Side-chain changes in a nanobody designed against RelE

The starting design is a 121-residue nanobody that sets all three of its CDR loops against the strands and helices of the bacterial addiction module toxin RelE. Nothing here was measured: the structures and the effects on binding are all computed predictions.

Target sequence: MTQPLIVRAEAEADLAASKLWYDEQHEGLGARFVEEVDATFRRIEANPMAFSFVRGKLRRALVQRFPFGVFYVLTEPHIVVAAVLHAARDPRLWGKRQGAAR

Starting nanobody: QVQLVESGGGLVQPGGSLRLSCAASGITSPSYNIGWYRQAPGKQRELVARSTSRILKNYADSVKGRFTISRDNDKSTVYLQMNSLKPEDTAVYYCNIEVLYDDNDDVEESWGQGTQVTVSS

A model of the two together, with the target as the first chain:
Amino acid sequence: MTQPLIVRAEAEADLAASKLWYDEQHEGLGARFVEEVDATFRRIEANPMAFSFVRGKLRRALVQRFPFGVFYVLTEPHIVVAAVLHAARDPRLWGKRQGAAR
Amino acid sequence: QVQLVESGGGLVQPGGSLRLSCAASGITSPSYNIGWYRQAPGKQRELVARSTSRILKNYADSVKGRFTISRDNDKSTVYLQMNSLKPEDTAVYYCNIEVLYDDNDDVEESWGQGTQVTVSS
């Protein structure tokens, strides 16, 4: 039914670092952040083409309640999450994260 | 080629616990999904637990709160901790891995041969 979603190691590291940072700000806040990222992954899986391109083939889905975006590319038949980063970042900084997007 | 070997199944009484292990060999990428599926007699194989990251996990409603999927990347091993087991958990449990190769975003899917879990008094 849904395209398989896979997270690149760099995006995994982004998620872990952000979760830790939020936990340091307030106990339990990292878990809330992870819940919203998970919900964003499910929205992408439900309609992978719903979210706008931000650079090249890289698309961005905004994480609710947090100033983060999930950055992904579509590679048939997969959804590849390339980054989980602050939404206001310069798209040029994501060039290396687009990697094998073709 | 990724190869998977499940272990840790067995016979257990209702309310008991088991920890399934899935030893993987041939993983050459740090980017992979892990999953556990099960198939009871006369039923279709169903998702039990899937991890899209070490932090983000998805569970079948029937096992939420009782089962936990995890991984040990140093040992290339995937686990399913099963607590508060019920007779309806009786099935053959299969390990699944999807490996993403960063160079070309190719994905290799692999399945284990299965391990039997039986929950009976």

Numbering runs sequentially along each chain and follows no antibody scheme. In CDR1, Ser31 and Asn33 hydrogen-bond to the backbone of target Ala9 and Leu5, respectively. In CDR2, Ile55 and Leu56 cover a helical patch around target Leu15, Val34 and Phe41. In CDR3, Leu100 and Val107 rest against target Ile6, while Asp105 forms a salt bridge with target Arg8. Each candidate is made from and compared with the best design so far, called the parent.

The first candidate changes Ser31 to Thr and Asp103 to Asn, and predicted binding is weaker. Ser31 fits against target Arg8 and Ala9, whereas Asp103 only grazes the target. Threonine's extra methyl may crowd that fit, but the candidate cannot be placed reliably enough to tell.

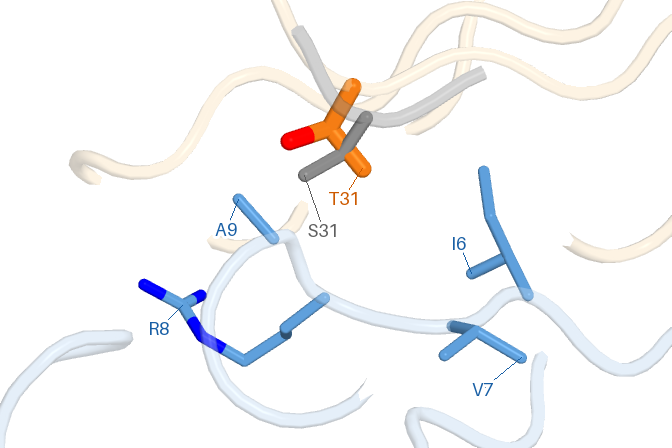
Ser31 to Thr, with the old side chain gray, the new one orange, and target Ile6, Val7, Arg8 and Ala9 blue. Dashes in these pictures mark polar contacts in a single prediction; the text follows the consensus of the predictions, so the two can differ.

Changing Ser31 to Tyr and Asp102 to Tyr is predicted to destabilize the complex greatly. Both original residues lie near target Arg8, where there may be too little room for aromatic rings. Again, no dependable binding geometry emerges to check this.

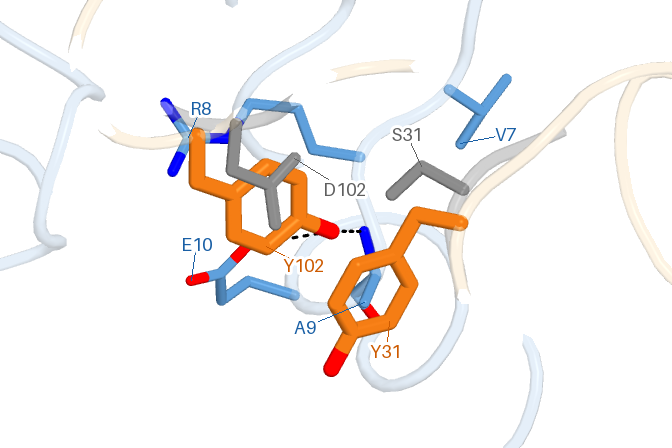
Asp102 to Tyr and Ser31 to Tyr beside target Val7, Arg8, Ala9 and Glu10.

Glu98 to Gln with Asp106 to Glu is favored by the calculation. In CDR3, Glu98 only skims target Pro4 and Ile6, but Gln98 settles against that isoleucine, plausibly because a neutral amide is easier to bury beside a hydrocarbon. Position 106 has no lasting contact in either form. The effects are not separated, and both changes enter the parent.

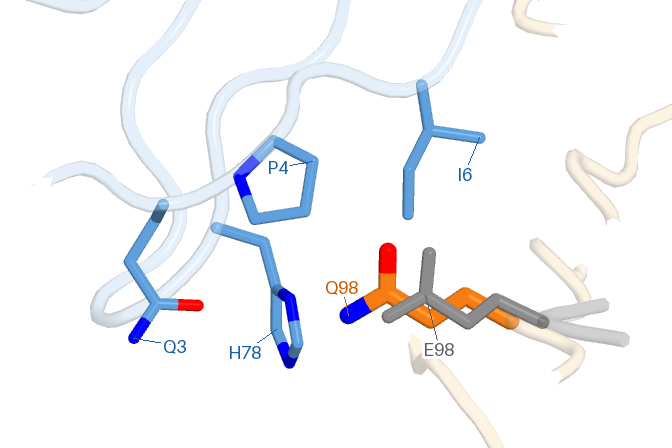
Glu98 to Gln near target Pro4, Ile6 and His78.

With Asn33 to Leu and Asp102 to Arg, predicted binding is essentially unchanged. Leu33 cannot keep the hydrogen bond to target Leu5. Arg102 gains a salt bridge with target Glu10 and a hydrogen bond to the backbone of target Gly99, but brings positive charge near target Arg8. Gains and losses may cancel, and the parent stays.

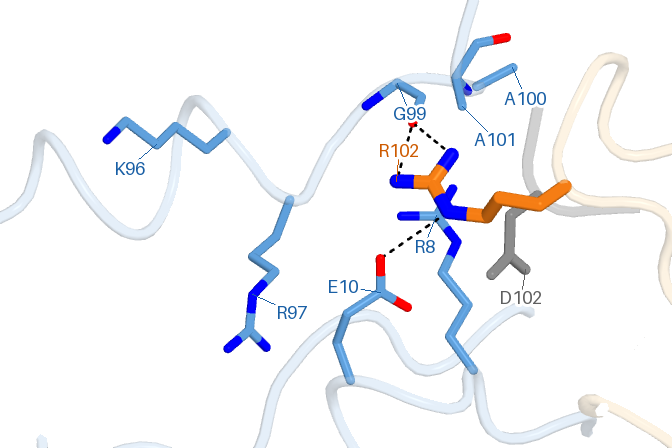
Asp102 to Arg among target residues including Arg8, Glu10 and Gly99.

The calculation disfavors Ile55 to Glu with Leu100 to Met. Ile55 covers target Leu15, Ala16 and Val34, while glutamate finds no stable contact, as might be expected of a charge facing a nonpolar patch. Met100 keeps target Ile6 and Val80 but loses target Arg8. The nanobody shifts, and its Arg54 and Leu56 also lose contacts.

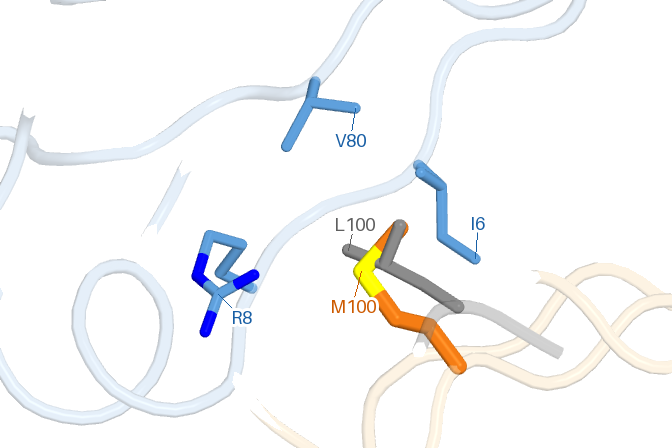
Leu100 to Met with target Ile6, Arg8 and Val80.

Ser31 to Val and Val107 to Tyr together weaken predicted binding. Val31 loses the hydrogen bond to target Ala9, and Tyr107 trades target His78 for target Pro4 and Pro77. The nanobody moves, perhaps to accommodate the added bulk, and its Asp105 no longer pairs with target Arg8.

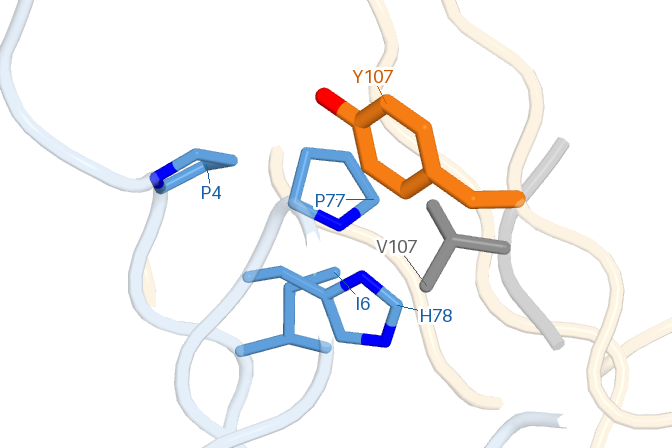
Val107 to Tyr beside target Pro4, Ile6, Pro77 and His78.

Ser31 to Ile with Arg50 to Pro is strongly disfavored by the calculation. In the parent, Ser31 bonds to target Ala9 and Arg50 leans on target Pro4; the candidate's placement is too uncertain to assign contacts. Isoleucine could crowd CDR1, and proline could distort the start of CDR2.

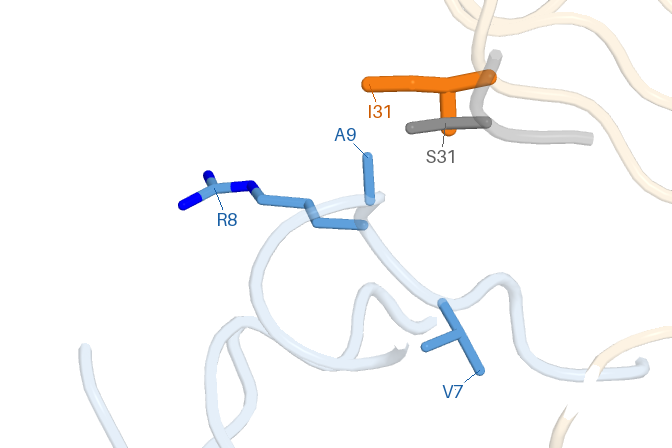
Ser31 to Ile, laid onto the parent's pose, near target Val7, Arg8 and Ala9.

Predicted binding is weaker after changing Leu100 to Ser and Val107 to Asn. Leucine spans target Ile6, Arg8 and Val80, but serine reaches only the first. Asn107 leaves target Ile6 and hydrogen-bonds to target His78 and the backbone of target Thr75. These polar contacts apparently do not repay the lost nonpolar burial.

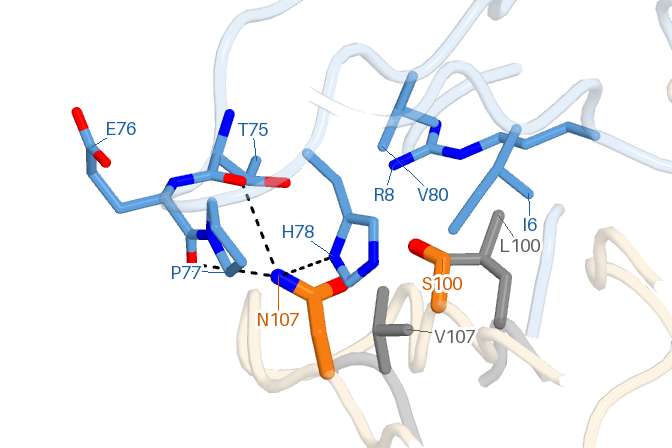
Val107 to Asn and Leu100 to Ser with target Ile6, Arg8, Thr75, His78 and Val80.

Ser53 to Gly with Leu100 to Gly is predicted to destabilize the complex. Position 53 touches the target only lightly either way, and the backbone of binder Ile55 gains a hydrogen bond to target Glu12. Gly100, having no side chain, gives up nearly all of leucine's contact, which seems the likelier cost.

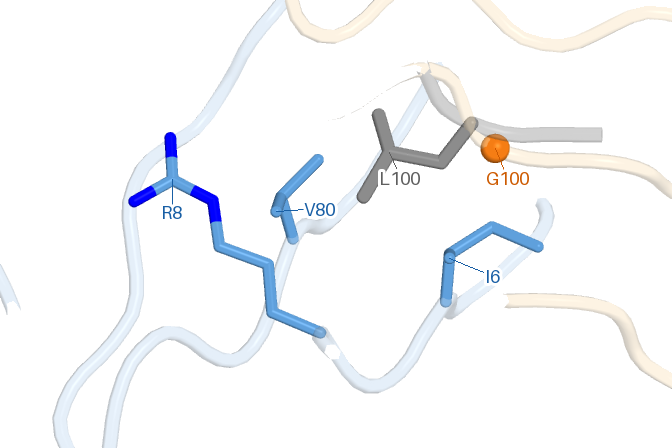
Leu100 to Gly opposite target Ile6, Arg8 and Val80.

Leu56 to Ile and Asp102 to Glu give stronger predicted binding. Ile56 meets the same target residues as leucine: Leu15, Val34, Asp38 and Phe41. Glu102 stays against target Arg8 and adds a hydrogen bond to the backbone of target Ala9, probably helped by its longer reach. Binder Asn58 also gains a bond to target Asp38. Either change could be responsible, and both are carried forward.

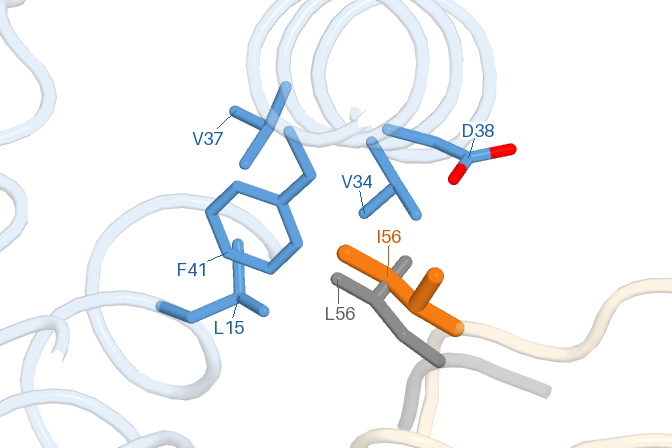
Leu56 to Ile amid target Leu15, Val34, Val37, Asp38 and Phe41.

When Asn58 changes to Pro and Leu100 to Ile, predicted binding is much weaker. Proline lacks the amide group of Asn58, and the hydrogen bonds to target Asp38 and Arg42 disappear. Ile100 retains target Ile6 and Val80 but misses target Arg8, suggesting that shape matters here as well as hydrophobicity.

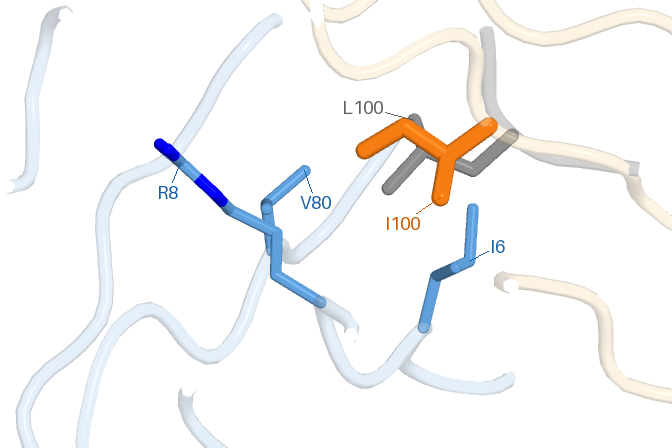
Leu100 to Ile alongside target Ile6, Arg8 and Val80.

Thr52 to Ser with Ser53 to Asp is disfavored by the calculation. Both original residues make only glancing contacts, and Ser52 keeps fewer still. Asp53 presses a negative charge against target Glu12. That repulsion may outweigh a new salt bridge from binder Arg54 to the same glutamate.

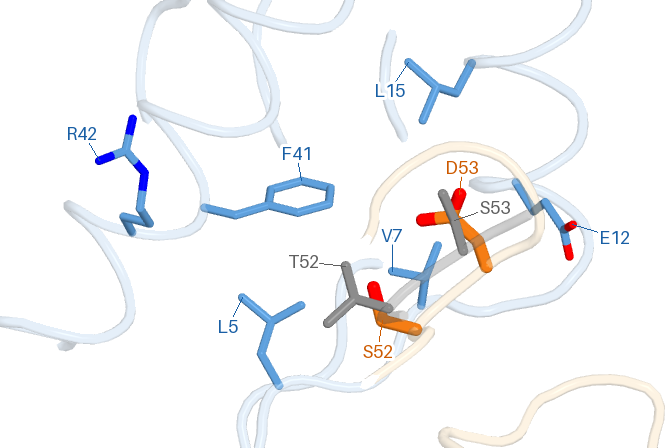
Ser53 to Asp and Thr52 to Ser near target Val7, Glu12, Leu15 and Phe41.

Returning Glu102 to Asp while changing Asp105 to Tyr weakens predicted binding. Tyr105 spreads over target Arg8, Val73, Thr75 and Val80 but forfeits its salt bridge. Asp102 takes over the pairing with target Arg8 and loses the bond to target Ala9. The added aromatic contact seems not to make up for the earlier polar arrangement.

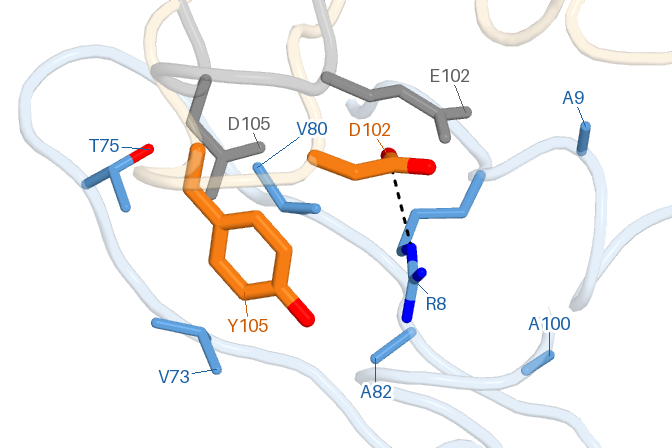
Asp105 to Tyr and Glu102 to Asp with target Arg8, Ala9, Val73, Thr75 and Val80.

A candidate combining Asn58 to Ser and Glu102 to Ser is predicted to form a less stable complex. Ser58 only brushes target Asp38 and Arg42 where asparagine made hydrogen bonds, and Ser102 lets go of target Arg8 and Ala9. Serine is probably too short for either role.

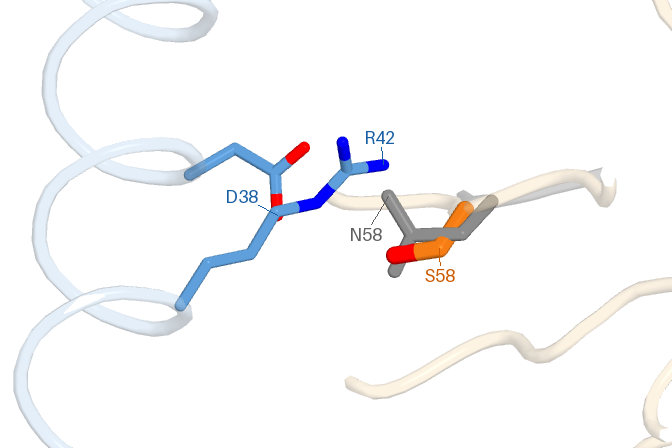
Asn58 to Ser facing target Asp38 and Arg42.

Arg50 to Glu with Thr52 to His is disfavored by the calculation. The charge reversal removes a like-charge approach to target Arg42 but turns a salt bridge with target Glu45 into likely repulsion. His52 gains hydrogen bonds to target Leu5 and Arg42, yet binder Ile56 loses target Leu15 and Val34, and binder Asn58 loses target Asp38. CDR2 appears less well seated overall.

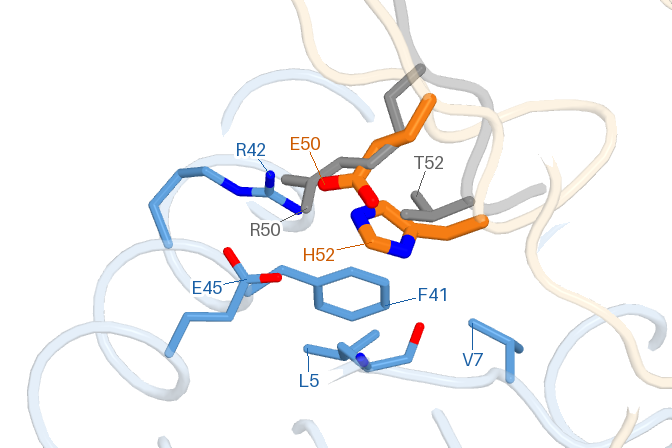
Thr52 to His and Arg50 to Glu near target Leu5, Phe41, Arg42 and Glu45.

Ser31 to Ala with Ser53 to Gly is predicted to stabilize the complex. Ala31 exchanges the hydrogen bond to target Ala9 for contact with target Arg8. Gly53 still only grazes target Glu12, but the backbone of binder Ile55 now bonds to that glutamate. The earlier Gly53 candidate shows the same bond, so glycine may let the loop settle closer. Both changes are kept, though neither is tested alone.

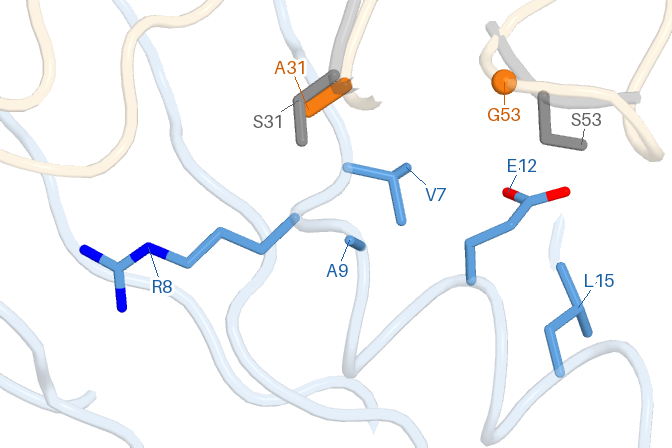
Ser31 to Ala and Ser53 to Gly with target Arg8, Ala9, Glu12 and Leu15.

This last candidate is the best overall, with a confidently modelled interface and much stronger predicted binding than the starting design. It carries Ala31, Gly53, Ile56, Gln98, Glu102 and Glu106.

Final nanobody: QVQLVESGGGLVQPGGSLRLSCAASGITSPAYNIGWYRQAPGKQRELVARSTGRIIKNYADSVKGRFTISRDNDKSTVYLQMNSLKPEDTAVYYCNIQVLYEDNDEVEESWGQGTQVTVSS

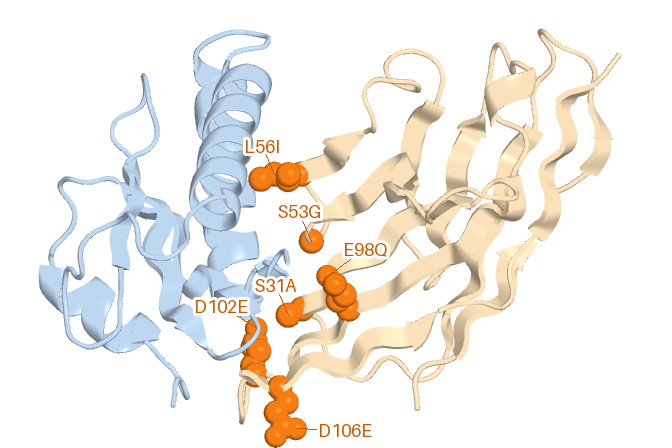
The final complex, with RelE pale blue, the nanobody pale orange and the side chains that differ from the start as orange spheres.

The predictions favor a binder that covers two nonpolar patches on RelE, although paired changes make every single-position preference an inference. Aliphatic side chains at binder positions 55 and 56 suit the helical surface around target Leu15, Val34 and Phe41. Binder Leu100 and Val107 suit the strands around target Ile6, with a neutral Gln98 nearby. Every candidate that replaces Leu100 is disfavored, even with methionine or isoleucine.

Around these patches, the predictions favor polar groups of suitable reach and charge: binder Asn33 for the backbone of target Leu5, Arg50 for target Glu45, Asn58 for target Asp38, Glu102 for the backbone of target Ala9, and Asp105 for target Arg8. Small residues fare best at binder positions 31 and 53. The calculations argue against branched or bulky side chains at 31, negative charge at 50, 53 or 55, proline at 50 or 58, and giving up nonpolar contact merely to add hydrogen bonds.